# A nanobody against Trichinella LAMTOR5

The target is late endosomal/lysosomal adaptor and MAPK and MTOR activator 5 (LAMTOR5) from Trichinella, and the sequence used may be a single domain of it.

Target sequence: MEKLFLEKFSEICGSHGITGCLCADQQGLCVAANGDLTNKNTAEITRLYHLACTLDPNNGDKPKVLLEHGSESLFITQVDQLTVAFKR

The site spans a helix carrying Phe5, Phe9 and Ile12, the following loop with His16, and strands carrying Phe75, Thr77, Phe86 and Arg88. The binder is a 117-residue nanobody, numbered sequentially rather than by an antibody scheme.

Starting binder: QVQLVESGGGLVQSGDSLRLSCTASGRKASDFIMGWYRQAPGKRRELVADIDLSDNTLYADSVKGRFTISRDNTKDTVYLQMNSLKPEDTAVYYCNALDVFDLRTYWGKGTQVTVSS

Folding the sequences together gives this model.
Amino acid sequence: MEKLFLEKFSEICGSHGITGCLCADQQGLCVAANGDLTNKNTAEITRLYHLACTLDPNNGDKPKVLLEHGSESLFITQVDQLTVAFKR
Amino acid sequence: QVQLVESGGGLVQSGDSLRLSCTASGRKASDFIMGWYRQAPGKRRELVADIDLSDNTLYADSVKGRFTISRDNTKDTVYLQMNSLKPEDTAVYYCNALDVFDLRTYWGKGTQVTVSS
Repeated sequence: MEKLFLEKFSEICGSHGITGCLCADQQGLCVAANGDLTNKNTAEITRLYHLACTLDPNNGDKPKVLLEHGSESLFITQVDQLTVAFKR
Repeated sequence: QVQLVESGGGLVQSGDSLRLSCTASGRKASDFIMGWYRQAPGKRRELVADIDLSDNTLYADSVKGRFTISRDNTKDTVYLQMNSLKPEDTAVYYCNALDVFDLRTYWGKGTQVTVSS
């Protein structure tokens, strides 16, 4: 894991109205979490992202997931083989 | 290469209005959470308002009811309408764009807003 990635992750966590953030490795282990997302959210976020990947099994591109409920949004993506989530 | 260009700053009187614009180039404005931060002398940069990919908006408490953010995706431009300006709104206003999926952040050079009594 590159230190530049963790610096970018931390900067975003402290900005843009983001209330929670989480990063998980390829094995589904929580690498970092802050705010409204904790290590307890890792399994569900990882499973959700994996399920999104299975919707188009022939694709070469990683999905970008946005879930909305009321005024809350959950963004899930993959960067450098890490699953990354932001809540705002 | 993403670039953000602000315009619309200036010197105004207390109670006046200003409209700031920020135009994105290189990518579509709709790809980002976009908005404005401001920094007054001796203070930390603070969020003023932003608008996300679904047009949901956030405002700092100090500007709610006075400022309105909007986006015109046909022009790749985000606007900040600032009404009922106060001297405490004096700051450099910076446009910001966050690609939340690629963890990339872009900043404009800033535009000065000065509100005299």

Every structure and binding outcome here comes from computation, not experiment. Each variant is compared with the parent sequence, meaning the best design up to that point.

## CDR2 beside target Glu68

The predicted affinity conferred by changing serine 54 to arginine about equals that of the parent sequence. The binder's serine hydrogen-bonds to target Glu68, while arginine forms a salt bridge with it and packs against both Glu68 and Leu66. The added contacts may only offset the cost of ordering a long, flexible side chain. Ser54 stays.

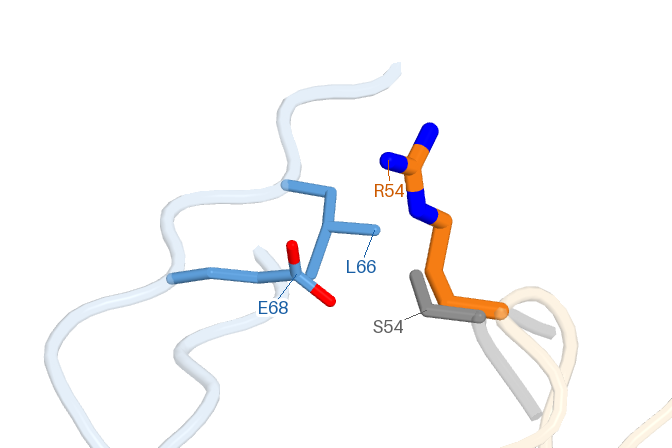
Serine 54 to arginine near target Leu66 and Glu68, with the old side chain in gray, the new one in orange and target residues in blue. In every panel, a dashed line is a polar contact in that particular model; the text goes by what most predictions agree on, which may be fewer bonds.

## The tip of CDR3 and the CDR2 turn

With phenylalanine 101 changed to tyrosine, the binder is predicted to hold the target far more loosely. In the parent, this CDR3 ring lies against target Lys64, Val65, Phe75 and Thr77, and its backbone hydrogen-bonds to Thr77. The variant has no reliable pose, so any difficulty in accommodating the hydroxyl is an inference.

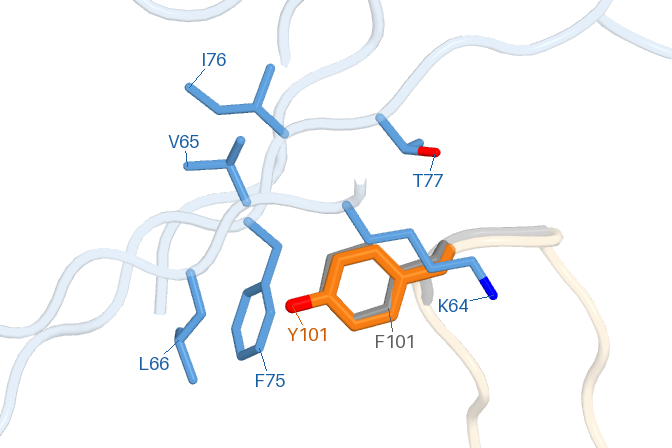
Phenylalanine 101 to tyrosine, with target Lys64, Val65, Phe75 and Thr77.

What phenylalanine 101 to leucine produces is much weaker predicted binding. This variant cannot be placed with confidence either. Leucine is hydrophobic but smaller, and probably cannot cover the target strands as a flat ring does.

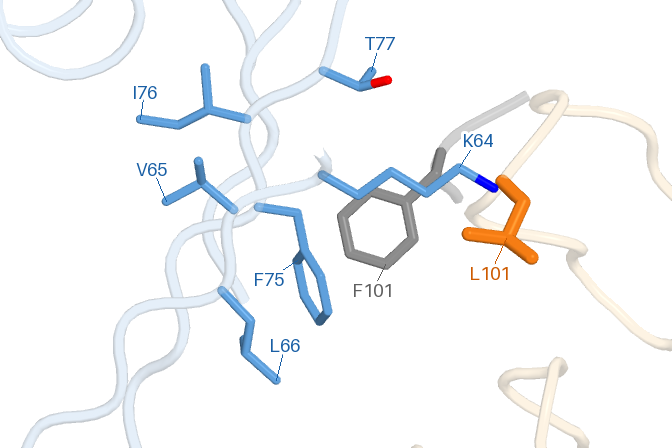
Phenylalanine 101 to leucine, laid onto the earlier design's pose, with target Lys64, Val65, Phe75 and Thr77.

With aspartate 55 changed to glycine, predicted binding improves. Neither residue makes steady contact with the target, so contacts do not explain the gain. Glycine may ease the CDR2 turn, or losing a negative charge may help. Gly55 enters the parent sequence.

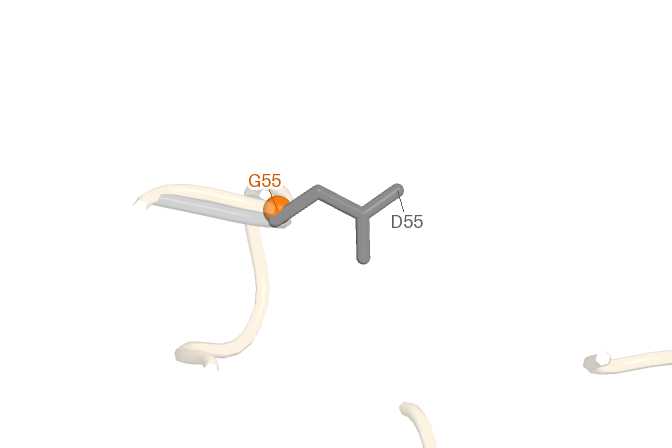
Aspartate 55 to glycine, with no target residue close enough to be drawn.

Modelling phenylalanine 101 to tyrosine again, now alongside Gly55, suggests poorer binding. This time the ring keeps the parent's contacts, which now include target Ile76, and the backbone bond to Thr77 survives. Tyrosine adds a hydrogen bond to the backbone of target Val65, and binder Leu53 gains packing on Phe75. The new bond may not repay the cost of stripping water from the hydroxyl. Phe101 stays.

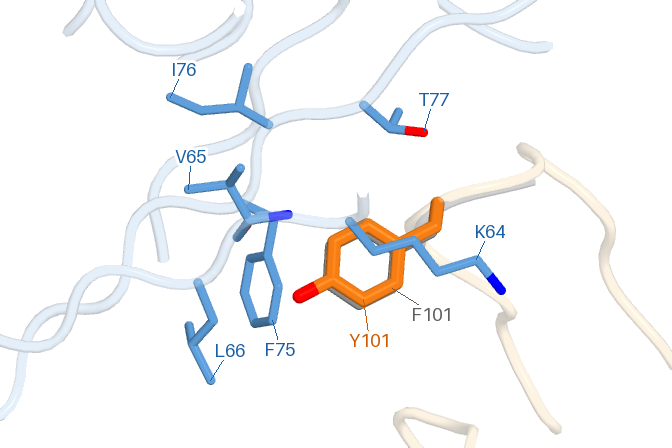
Phenylalanine 101 to tyrosine in the Gly55 design, with target Lys64, Val65, Phe75, Ile76 and Thr77.

## Around target Arg88 and Thr77

The computed affinity conferred by isoleucine 33 to phenylalanine falls far below the parent's. This CDR1 isoleucine packs against target Arg88, and the variant yields no trustworthy pose. A rigid ring may be too large for that space.

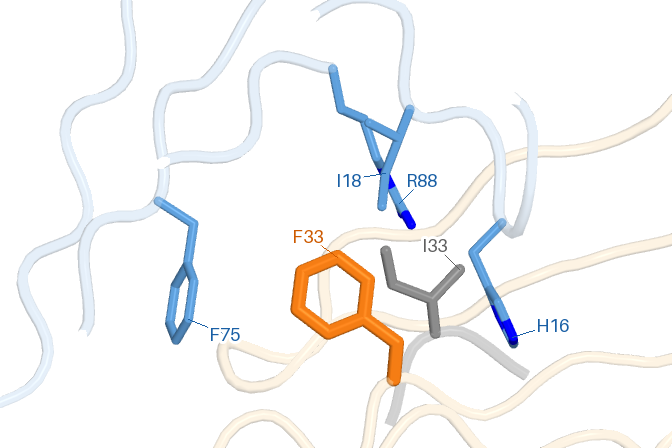
Isoleucine 33 to phenylalanine, with target His16, Ile18, Phe75 and Arg88.

Changing phenylalanine 101 to serine gives a binder predicted to bind much more loosely. The ring's packing and the backbone bond to target Thr77 disappear, and serine only grazes Gln78 and Val79. Binder Ile33 shifts from Arg88 to His16, Asp50 hydrogen-bonds to His16, and Asp31 pairs with target Lys64. These new contacts apparently cannot replace a hydrophobic anchor.

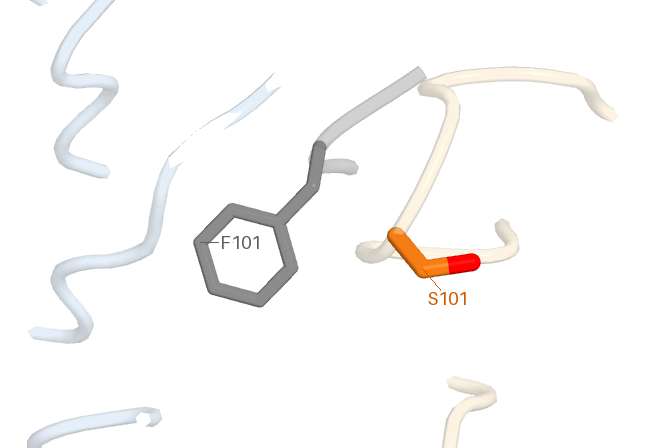
Phenylalanine 101 to serine, with the old binder laid onto the new pose and no target residue close enough to be drawn.

What phenylalanine 101 to glutamine produces is far weaker modelled binding, without a dependable pose. Glutamine has more reach than serine, but its polar amide is probably a poor match for target Val65 and Phe75.

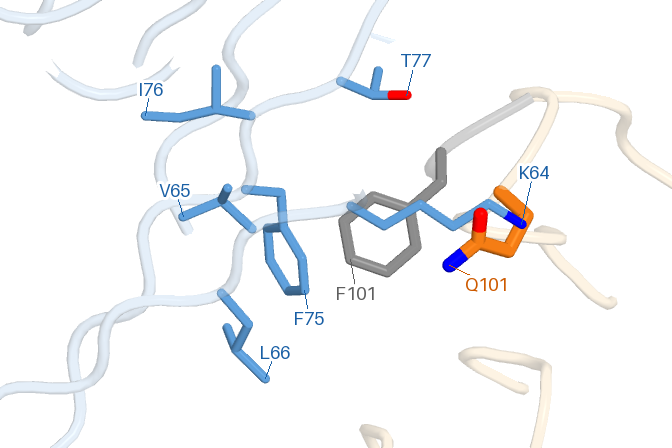
Phenylalanine 101 to glutamine, laid onto the earlier design's pose, with target Lys64, Val65, Phe75 and Thr77.

With aspartate 50 changed to glutamate, predicted binding weakens sharply. Both acids at this CDR2 position form a salt bridge with target Arg88. Glutamate also packs against and hydrogen-bonds to His16, but binder Leu58 loses its packing on Arg88. The extra methylene may disturb the fit around the arginine, so matching the charge does not seem to be enough.

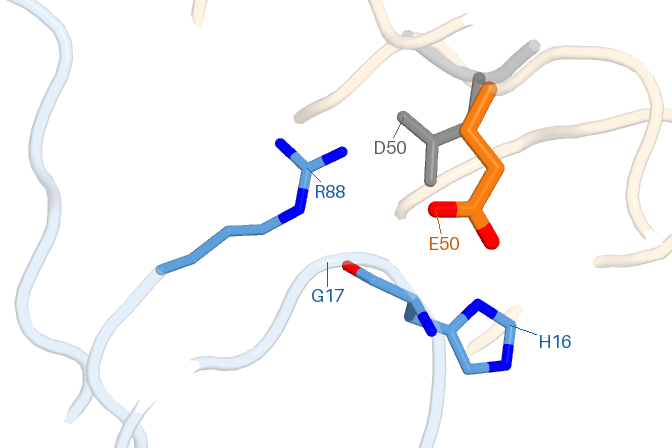
Aspartate 50 to glutamate, with target His16, Gly17 and Arg88.

## CDR3 against the helix and sheet

Modelling leucine 98 to proline suggests much poorer binding. The binder's leucine touches target Ile12 and His16, whereas proline keeps only His16, and binder Leu103 loses target Phe9. New contacts from binder Leu47 to His16, Asp52 to Arg88 and Asp102 to Lys64 do not compensate. Proline's short reach and constrained backbone may loosen CDR3 from the helix.

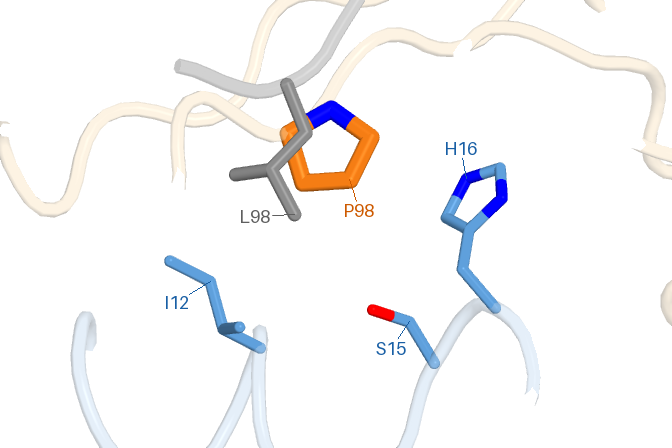
Leucine 98 to proline, with target Ile12, Ser15 and His16.

The affinity expected from valine 100 to tyrosine trails the parent's by a wide margin. The binder's valine sits against the rings of target Phe75 and Phe86, while the variant finds no convincing pose. The space probably suits a compact hydrophobic group better than a long ring with a polar tip.

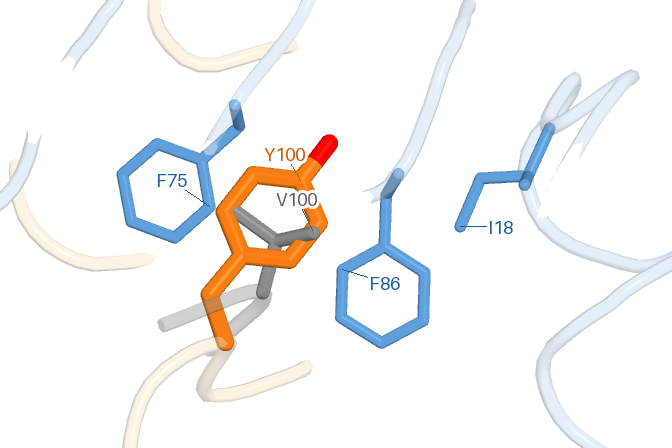
Valine 100 to tyrosine, with target Ile18, Phe75 and Phe86.

## CDR1 and CDR2 facing target Phe75 and Arg88

With leucine 53 changed to tryptophan, the binder is predicted to bind far more loosely. This CDR2 leucine only brushes target Phe75, and tryptophan packs on both Phe75 and Leu66. Binder Ile33 also gains His16 and Ile18, and Asp31 pairs with Lys64. However, binder Phe101 loses Val65, Phe75 and its backbone bond to Thr77. The larger ring seems to win its contacts at the expense of the CDR3 anchor.

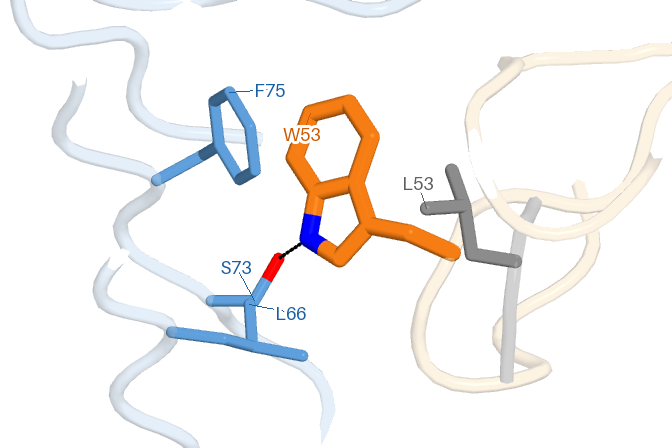
Leucine 53 to tryptophan, with target Leu66, Ser73 and Phe75.

What isoleucine 33 to tyrosine produces is much weaker predicted binding. As with phenylalanine, no reliable pose replaces the one in which isoleucine packs on target Arg88. The shared result points to ring size or shape rather than the hydroxyl.

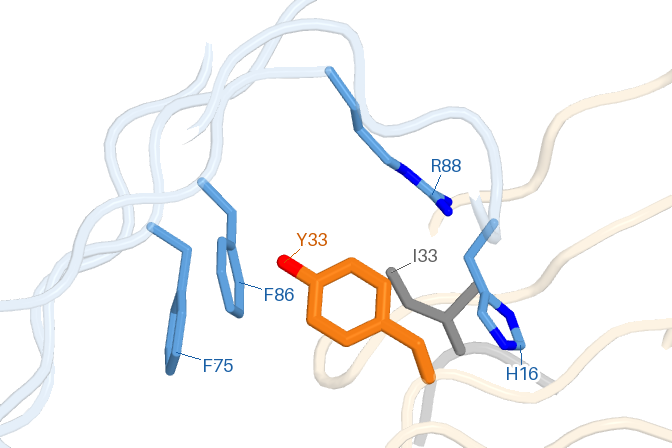
Isoleucine 33 to tyrosine, with target His16, Phe75, Phe86 and Arg88.

With aspartate 52 changed to glutamine, modelled binding drops steeply and the pose becomes uncertain. In this parent, the aspartate makes only glancing contact with target Ser73 and Arg88, which hardly explains the loss. It forms a salt bridge with Arg88 in the starting design, so its charge may matter, or it may help shape CDR2.

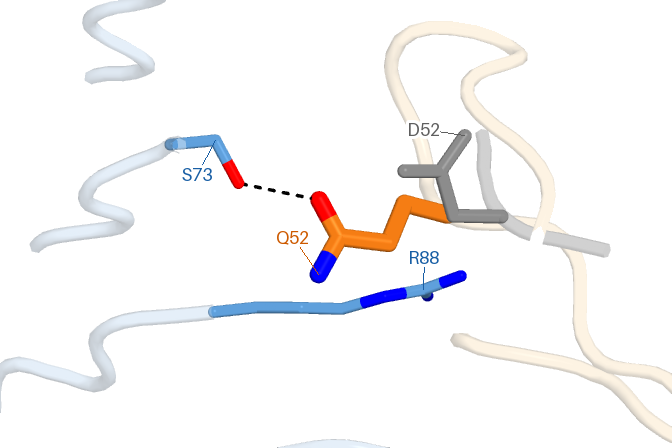
Aspartate 52 to glutamine, with target Ser73 and Arg88.

## Target His16 and the neighbouring helix

Modelling methionine 34 to threonine suggests better binding. This CDR1 methionine has no steady target contact, and threonine only skims His16. The differences lie elsewhere: binder Ile33 gains packing on target His16 and Phe75, and framework Leu47 gains His16, although Leu103 loses Phe9. The smaller residue may let its neighbours settle closer to the target. Thr34 is carried forward.

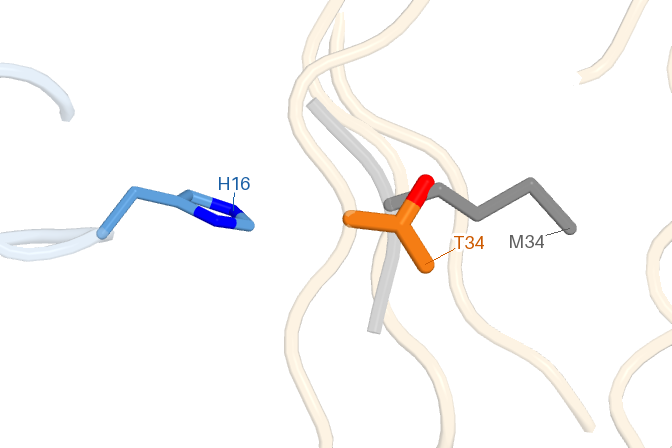
Methionine 34 to threonine, with target His16.

The predicted affinity conferred by leucine 103 to methionine exceeds that of the parent sequence. This CDR3 leucine packs against target Phe5, Ile12, Val84 and Phe86. Methionine keeps them all, recovers Phe9, and reaches Lys8 and Val79. Its longer, unbranched chain appears to fill the hydrophobic groove between helix and sheet more completely. Met103 is kept.

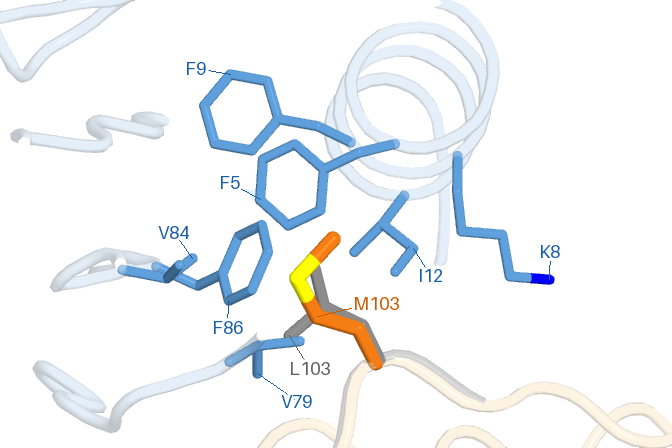
Leucine 103 to methionine, with target Phe5, Lys8, Phe9, Ile12, Val79, Val84 and Phe86.

## What the target wants

The best design combines aspartate 55 to glycine, methionine 34 to threonine and leucine 103 to methionine. It is predicted to bind far better than the starting nanobody, with a confidently modelled interface.

Final binder: QVQLVESGGGLVQSGDSLRLSCTASGRKASDFITGWYRQAPGKRRELVADIDLSGNTLYADSVKGRFTISRDNTKDTVYLQMNSLKPEDTAVYYCNALDVFDMRTYWGKGTQVTVSS

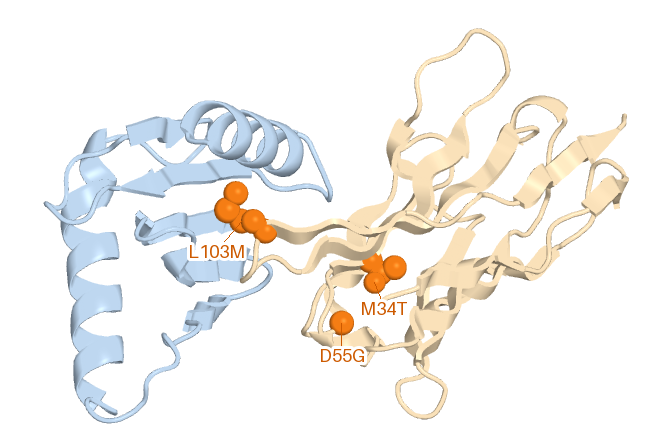
The whole final complex, with the target in pale blue, the binder in pale orange and the side chains that differ from the start as orange spheres.

The predictions favor a hydrophobic CDR3 fitted closely to the helix and sheet. Binder position 101 does best as phenylalanine, with its ring against target Val65 and Phe75 and its backbone bonded to Thr77. Position 103 favors flexible methionine in the groove, supported by compact Val100 against target Phe75 and Phe86, and by Leu98 against Ile12 and His16.

Around target Arg88, the predictions favor short acids at binder positions 50 and 52 and an aliphatic Ile33. Binder Tyr37 and Asn96 hydrogen-bond to target His16, though neither is varied here. Small residues at 34 and 55 seem to help indirectly, and position 54 accepts serine or arginine opposite target Glu68.

The changes to avoid, by these predictions, are large rings at binder positions 33, 53 and 100, proline at 98, glutamate at 50, glutamine at 52, and smaller or more polar residues at 101. Added contacts are no guarantee of better predicted binding, especially when existing packing is lost along the way.